Researcher: The target is an aldo/keto reductase family oxidoreductase from Teladorsagia circumcincta.

Target sequence: MIDEGKVTRPELFITTKVWITHEHPDDTEGAIRESLRKLNMNYVDLYLSHMPTCFNHDMTAQNKSVTVKDIWHGLEGVYKKGLTRAIGVSNWNGEQIERVLKSATVPIHNLQVELHLYWPQHELHEICKKHNISLTSYATLGSPGRANFMAE

Starting minibinder: QNFIVTPFRVYTDDEPSDRLLYLIPVRRAGSPRQVPTFLIVPATTSRRVIARDIRRIIRRAIRRLQ

The two are predicted to dock like this:
């Protein structure tokens, strides 16, 4: 569409996520710039932490020294550089959100969750309302395993 | 065709955790490309339900690689 001149960039709202192999704060900028290169774009509208965890680059071991505060710091960095217009988190719970917000310099703009996986949806709605976080829920139609096959 | 599945129980940065997270990469033998899949369930989810859901995820991932 854009490459054919039919839609301009301001008409699009592009969301992408950083994968667990690059959620270390030293990796966040490289990850979003690679995503921007593949999209042929200079910025995205929303950039999300895919999960509250960090793995090594070959995805063979979890890097447990990386906290959710560290992950958020990486996202704050790319936001402040103008590579994304908003930042948020996906599949984080309320404790993780509250803990990060105590020291955050950029608010969490969005939370994405699969609605049926989080039993106290009222709690998540209240946390999002309290902190002015937009909440996006998704349902995987016809997928009882709730696998995320879009995570490339 | 042979497929390689390496399930990994992931510990999230929360304590006590209210959920269980599994990373379930699936790839074709001889290929380095992985289809990363995952499962998130409440921490109270029974082992039987978890095993069932992981098997479903693996089957769907294999179908997408064929």
């Amino acid at each position: 569409m854009i490459d054919e001149g039919k839609v301009t960039r301001p008409e699009l709202f592009i969301t992408t996520k950083v994968w667990i192999t690059h959620e270390h704060p030293d990796d966040t900028e490289g990850a979003i710039r690679e995503s921007l290169r593949k999209l042929n774009m200079n910025y995205v509208d929303l950039y999300l932490s895919h999960m509250p965890t960090c793995f090594n680059h070959d995805m063979t071991a979890q890097n447990k020294s990386v906290t959710v505060k560290d992950i958020w710091h990486g996202l704050e960095g790319v936001y402040k550089k103008g590579l994304t217009r908003a930042i948020g988190v996906s599949n984080w719970n309320g404790e993780q959100i509250e803990r990060v917000l105590k020291s955050a310099t950029v608010p969490i703009h969005n939370l994405q969750v699969e609605l049926h996986l989080y039993w106290p949806q009222h709690e998540l709605h209240e946390i999002c309302k309290k902190h002015n976080i937009s909440l996006t829920s998704y349902a995987t139609l016809g997928s009882p395993g709730r696998a995320n096959f879009m995570a490339e | 065709q042979n497929f390689i599945v390496t399930p990994f129980r992931v510990y999230t940065d929360d304590e006590p955790s209210d959920r269980l997270l599994y990373l379930i990469p699936v790839r074709r033998a001889g290929s380095p490309r992985q289809v990363p899949t995952f499962l998130i369930v409440p921490a109270t989810t029974s082992r039987r339900v978890i095993a069932r859901d992981i098997r479903r995820i693996i089957r769907r991932a294999i179908r997408r690689l064929q």

Modeller: All structures and binding outcomes here come from evaluating computer-generated interfaces, not from measurement.

Researcher: Are the binder edits Tyr11Gln, Gln34Lys and Val49Arg likely to reinforce the interaction?

Modeller: No, it is predicted to be undermined, so the starting design remains the reference. In a binder loop, Gln11 keeps the backbone hydrogen bond to target Gln62 and trades packing on target Lys64 for a hydrogen bond. Lys34 loses a glancing contact with target Met59, while helical Arg49 meets target Tyr118. The binder shifts, breaking hydrogen bonds to target Asn93 and Arg99, which may outweigh the gains.

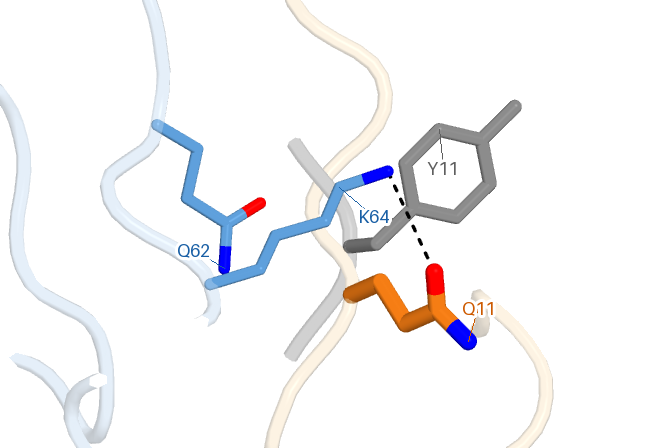
Tyr11Gln beside target Gln62 and Lys64, with the old side chain gray, the new one orange and target residues blue. Here and below, any dashes link polar atoms that lie close in one sampled model; the text counts only contacts that most of the models share.

Researcher: Do Asp14Pro, Leu39Asn and Asp53Arg bring about stronger binding?

Modeller: Yes, stronger binding is predicted, and this mutant becomes the reference. Loop residue 14 gives up its hydrogen bond to target Asn93, but as proline it rests against target Val68, Gln96 and Arg99, with a backbone hydrogen bond to Gln96. Its rigid, nonpolar ring may steady the loop against these helical residues. Asn39 and Arg53 make no lasting contact, and a salt bridge to target Arg146 disappears. The credit belongs to the edits as a set.

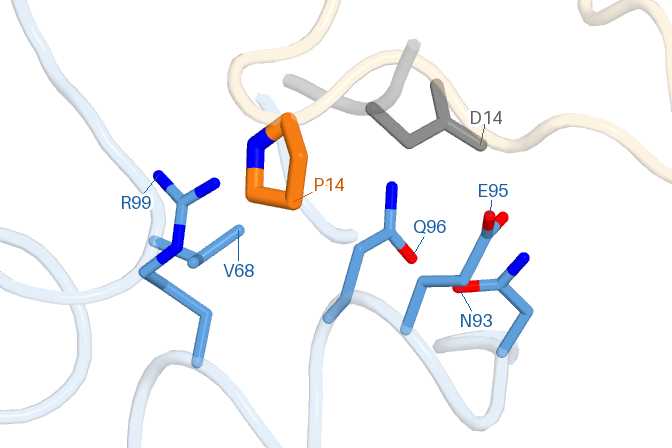
Asp14Pro among target Val68, Asn93, Gln96 and Arg99.

Researcher: Is the mutant with Pro14Tyr, Leu23Tyr and Asn39Tyr an improvement?

Modeller: No, it is a large predicted step backward, with no reliable placement on the target. In the reference, Leu23 on the binder's second strand lies against target Ile20 and Phe55. Bulky tyrosines might crowd that patch or the site of binder Pro14.

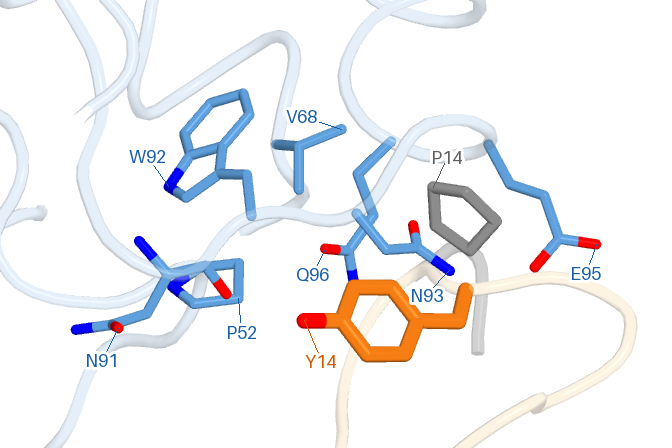
Pro14Tyr, overlaid on the reference pose, near target Val68, Asn93 and Gln96.

Researcher: My colleague thinks the mutant with Pro16Arg and Leu23Ile binds more poorly than the reference. Is that true?

Modeller: Yes, predicted binding is far poorer, and the binder's position becomes uncertain. Its loop loses a proline that leans on target Asn93 and may give it stiffness. Isoleucine stays hydrophobic but branches nearer the backbone, so it could fit target Ile20 and Phe55 less well.

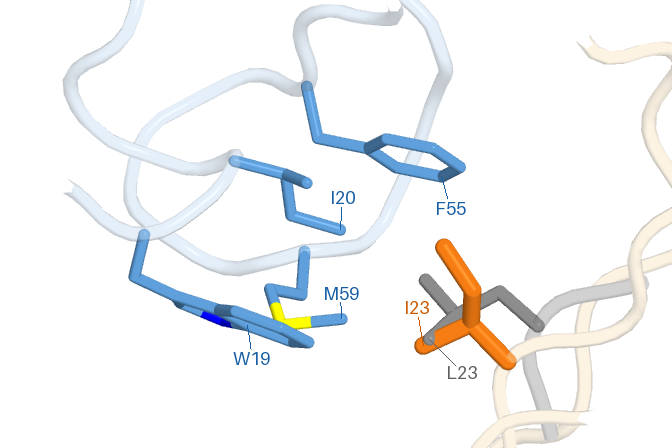
Leu23Ile with target Trp19, Ile20, Phe55 and Met59.

Researcher: Do Val10Ala and Arg19Lys confer improved recognition of the target?

Modeller: No, computed recognition worsens sharply, and no dependable complex emerges. In the reference, loop residue Val10 covers target Thr53 and Phe55, while Arg19, on the second strand, hydrogen-bonds to the backbone of target Asn91 and lies against Asn93 and Trp119. Alanine offers less nonpolar surface and lysine lacks arginine's flat guanidinium group, so either could be costly.

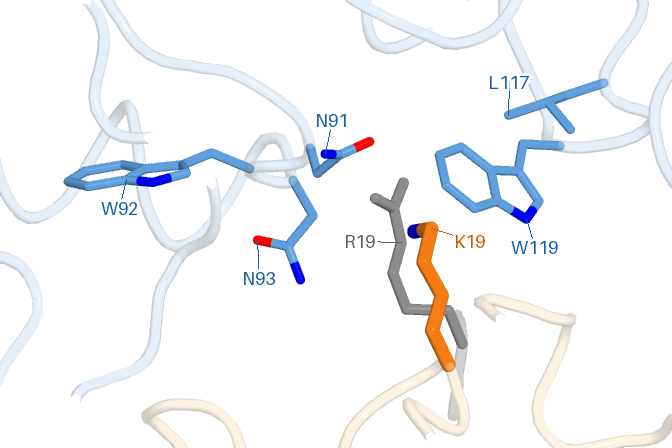
Arg19Lys near target Asn91, Asn93 and Trp119.

Researcher: Are Pro16Ser, Leu23Lys and Arg53Lys likely to reinforce the interaction?

Modeller: No, it is expected to be badly undermined, with no clear binding mode. Binder Arg53 has no steady contact to lose. Likelier causes are a charge facing hydrophobic target Ile20 and Phe55, or the removal of proline beside target Asn93.

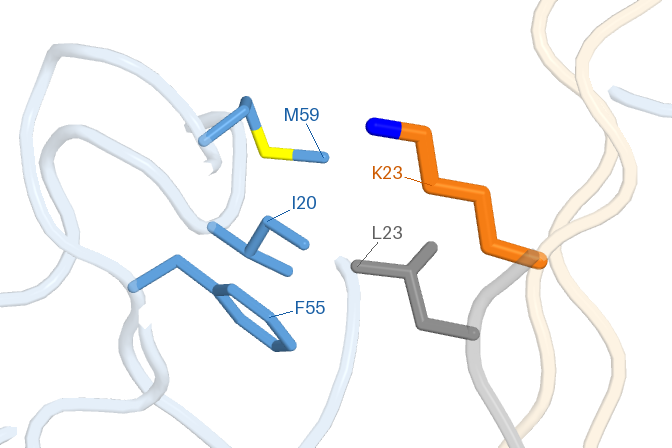
Leu23Lys with target Ile20, Phe55 and Met59.

Researcher: Do Tyr11Glu, Pro14Asp and Gln34Leu give stronger binding than the reference?

Modeller: No, modelled binding weakens greatly, although Glu11 gains a salt bridge to target Lys64. Asp14 recovers its hydrogen bond to target Asn93 but loses proline's packing on target Val68 and Arg99. Leu34 still touches target Met59 but cannot replace glutamine's hydrogen bond to the target's Asp58 backbone. The new charge pair apparently fails to compensate.

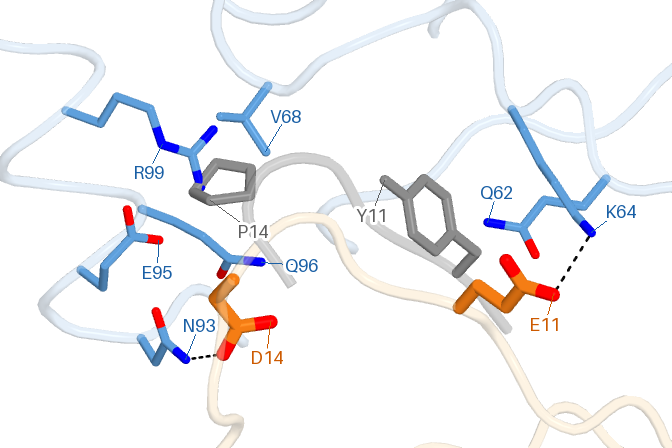
Pro14Asp and Tyr11Glu with target Lys64, Val68, Asn93 and Arg99.

Researcher: Is the mutant with Tyr11Phe and Asp13Leu an improvement?

Modeller: No, it is a major predicted setback, without a trustworthy bound structure. In the reference, loop residue Asp13 touches target Thr67 and forms a salt bridge with target Arg99, which leucine cannot do. The simultaneous loss of the binder's Tyr11 hydroxyl may also matter.

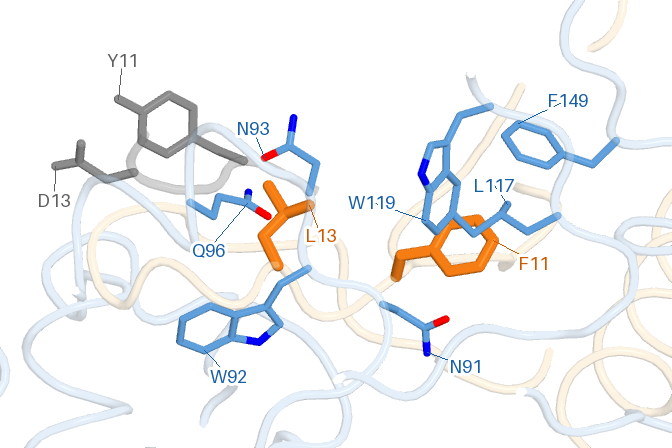
Asp13Leu and Tyr11Phe, overlaid on the reference pose, with target Asn91, Asn93, Gln96 and Trp119.

Researcher: My colleague expects poorer binding from Pro14Asp with Arg19Gln. Do you agree?

Modeller: Yes, it is predicted to be much poorer, and the docking is unresolved. Aspartate removes the ring resting on target Val68 and Arg99, while glutamine may be too short to reach the target's Asn91 backbone as arginine does.

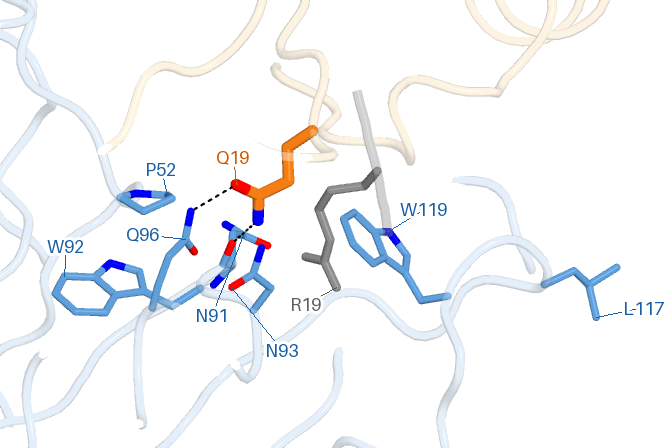
Arg19Gln near target Asn91, Asn93 and Trp119.

Researcher: Do Tyr11Phe and Pro42Ala improve recognition?

Modeller: No, predicted recognition is far worse, with no settled placement. The reference contacts do not explain this: binder Tyr11 bonds to target Gln62 through its backbone, which phenylalanine shares, and Pro42, on the binder's third strand, has no steady partner.

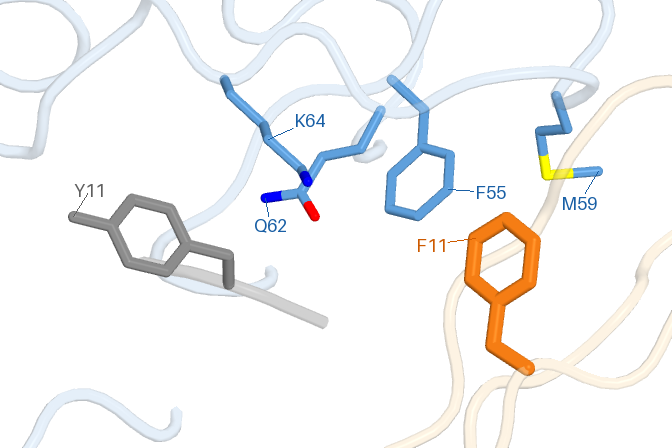
Tyr11Phe, overlaid on the reference pose, near target Gln62 and Lys64.

Researcher: Is the interaction likely to be reinforced by Gln34Glu and Ile40Val?

Modeller: No, it is predicted to be severely undermined, leaving the complex ill defined. Charged glutamate cannot donate the hydrogen bond that binder Gln34 makes to the target's Asp58 backbone. Valine shortens a third-strand side chain seated against target Met51, Asn91 and Phe149, possibly leaving a gap.

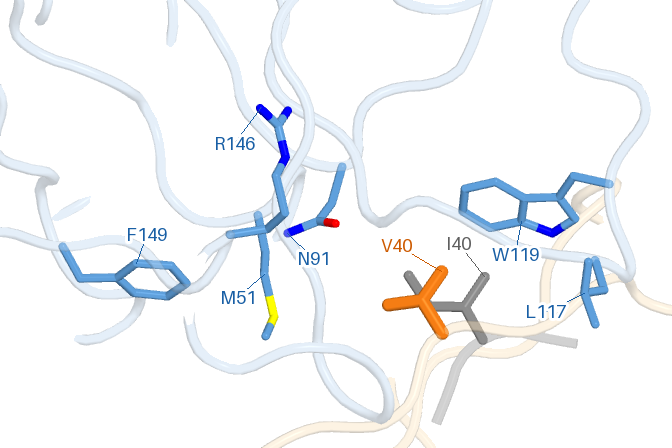
Ile40Val with target Met51, Asn91 and Phe149.

Researcher: Does stronger binding result from Tyr11Phe and Thr12Val?

Modeller: No, computed binding is much weaker, and no convincing arrangement appears. In the reference loop, Thr12 touches target Pro52 and hydrogen-bonds to target Gln96, and valine lacks the hydroxyl for that bond. However, every mutant containing Tyr11Phe fares badly, so valine cannot be singled out.

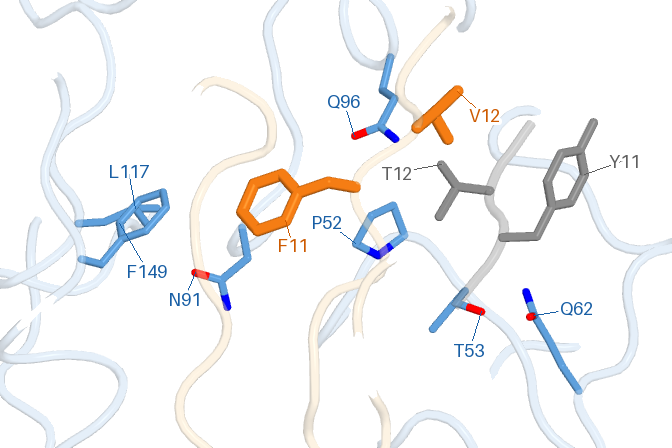
Tyr11Phe and Thr12Val, overlaid on the reference pose, with target Pro52, Gln62 and Gln96.

Researcher: Is the mutant with Tyr11Gln and Pro25Ile an improvement?

Modeller: Yes, it is a predicted improvement and becomes the reference. Gln11 keeps the backbone hydrogen bond to target Gln62 and adds packing on target Lys64. On the second strand, Ile25 reaches target Met59, where proline has no steady contact, plausibly a good nonpolar match. The binder shifts, with Asp13 replacing Thr12 as hydrogen-bond partner to target Gln96. Tyr11Gln also occurs in the first mutant, so it does not guarantee a gain.

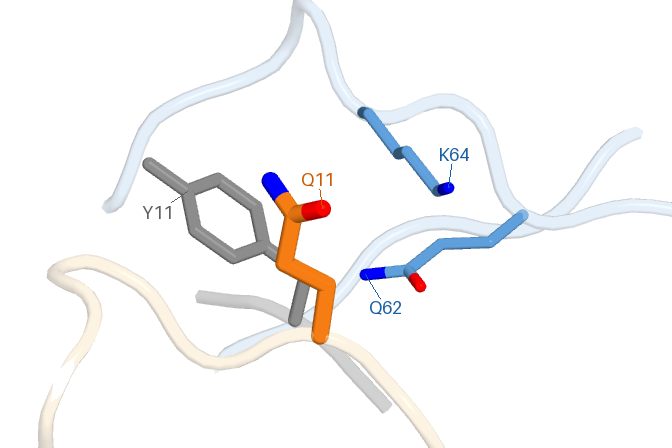
Tyr11Gln beside target Gln62 and Lys64.

Researcher: My colleague suspects that Gln34Trp with Pro36Leu binds more poorly than this reference. What is your view?

Modeller: The prediction agrees, by a wide margin. Trp34 exchanges a faint contact with target Met59 for target Ala151. On the third strand, Leu36 keeps target Trp19 but swaps Met59 for Phe149. Leaving that methionine may contribute, though the binder also shifts.

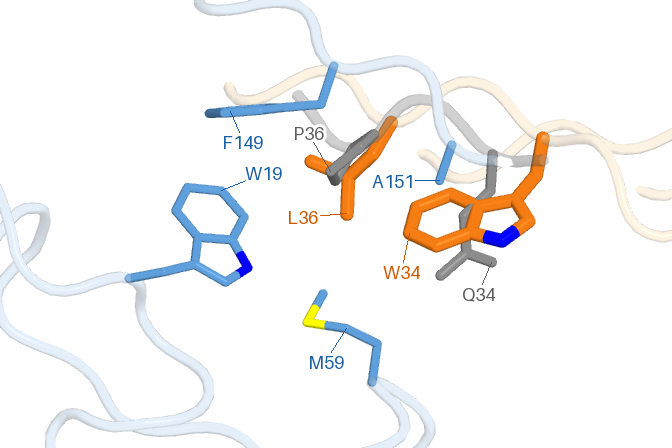
Pro36Leu and Gln34Trp with target Trp19, Met59, Phe149 and Ala151.

Researcher: Do Arg19Gln and Phe38Val confer improved recognition?

Modeller: No, modelled recognition worsens greatly. Phe38, on the binder's third strand, spans target Trp19, Ile20, Met51 and Thr53, whereas valine reaches only Met51, suggesting that this largely nonpolar patch needs a broad side chain. Gln19 bonds to target Asn93 and touches target Trp119, but loses arginine's bond to the target's Asn91 backbone.

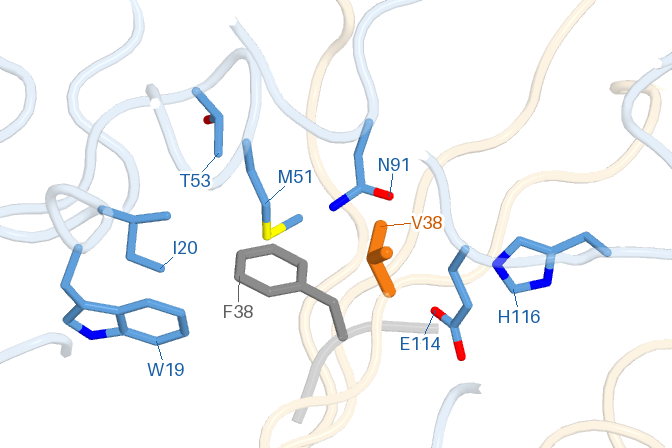
Phe38Val among target Trp19, Ile20, Met51 and Thr53.

Researcher: Are Gln11Glu and Pro36Ile likely to reinforce the interaction?

Modeller: No, it is predicted to be undermined. Both positions keep their partners, while Glu11 adds a salt bridge to target Lys64 and Ile36 a backbone hydrogen bond with target Phe149. Binder Phe38 slips off target Thr53, but given the gains, the contacts do not readily explain the decline.

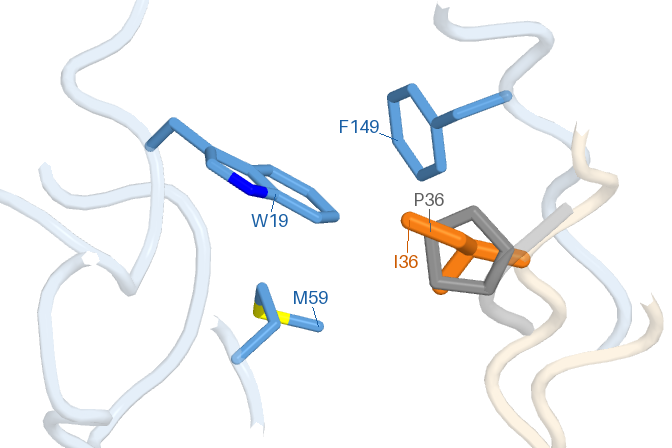
Pro36Ile with target Trp19, Met59 and Phe149.

Researcher: Do Pro14Trp, Leu23Trp and Ile25Met bring about stronger binding than that of the reference?

Modeller: No, predicted binding weakens greatly, and where the binder sits is left in doubt. In the reference, loop residue Pro14 touches target Glu95, while Leu23 and Ile25, on the second strand, rest against target Phe55 and Met59 respectively. The tryptophans may be too bulky for these sites, and flexible methionine may fit less snugly than isoleucine.

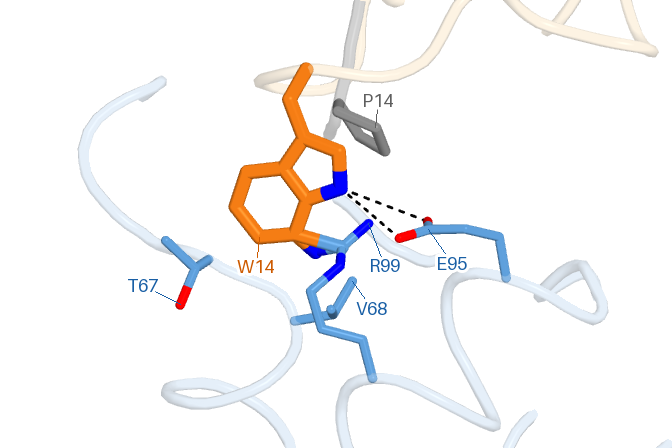
Pro14Trp near target Thr67, Val68, Glu95 and Arg99.

Researcher: Which design is best overall?

Modeller: The one carrying Tyr11Gln, Asp14Pro, Pro25Ile, Leu39Asn and Asp53Arg. It has a confidently modelled interface and is predicted to bind far better than the start.

Final sequence: QNFIVTPFRVQTDPEPSDRLLYLIIVRRAGSPRQVPTFNIVPATTSRRVIARRIRRIIRRAIRRLQ

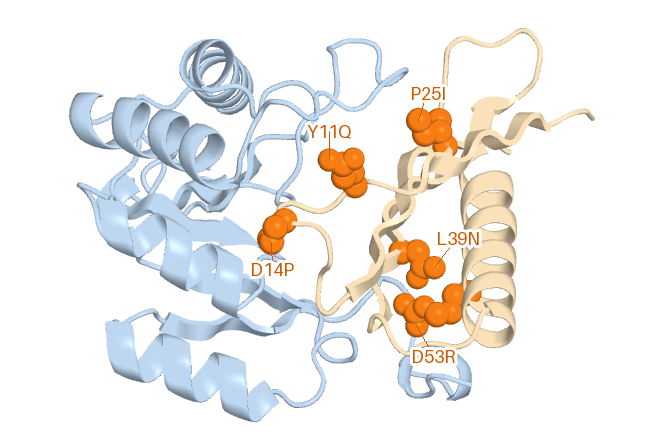
The final complex, with the target pale blue, the binder pale orange and side chains that differ from the start as orange spheres.

Researcher: What does this target want from a binder?

Modeller: The predictions favor a hydrophobic face on the binder: Phe8, Val10 and Leu23 against target Phe55, Ile25 and Pro36 against target Met59, Leu21 and Ile40 against target Met51, and aromatic Phe38 reaching target Trp19 and Ile20. Alongside it they favor polar anchors, with binder Asp13 paired to target Arg99, Asp18 bonded to target Asn93, Arg19 reaching the target's Asn91 backbone and the Gln11 backbone meeting target Gln62. Both improved designs have proline at binder position 14.

They disfavor mutants that shrink Val10, Phe38 or Ile40 or replace Asp13, Pro14, Pro16, Arg19, Leu23 or Pro36 in the binder, as well as those with phenylalanine or glutamate at its position 11, even when a salt bridge is gained. Because the edits always come in groups, each preference for a single position is an inference.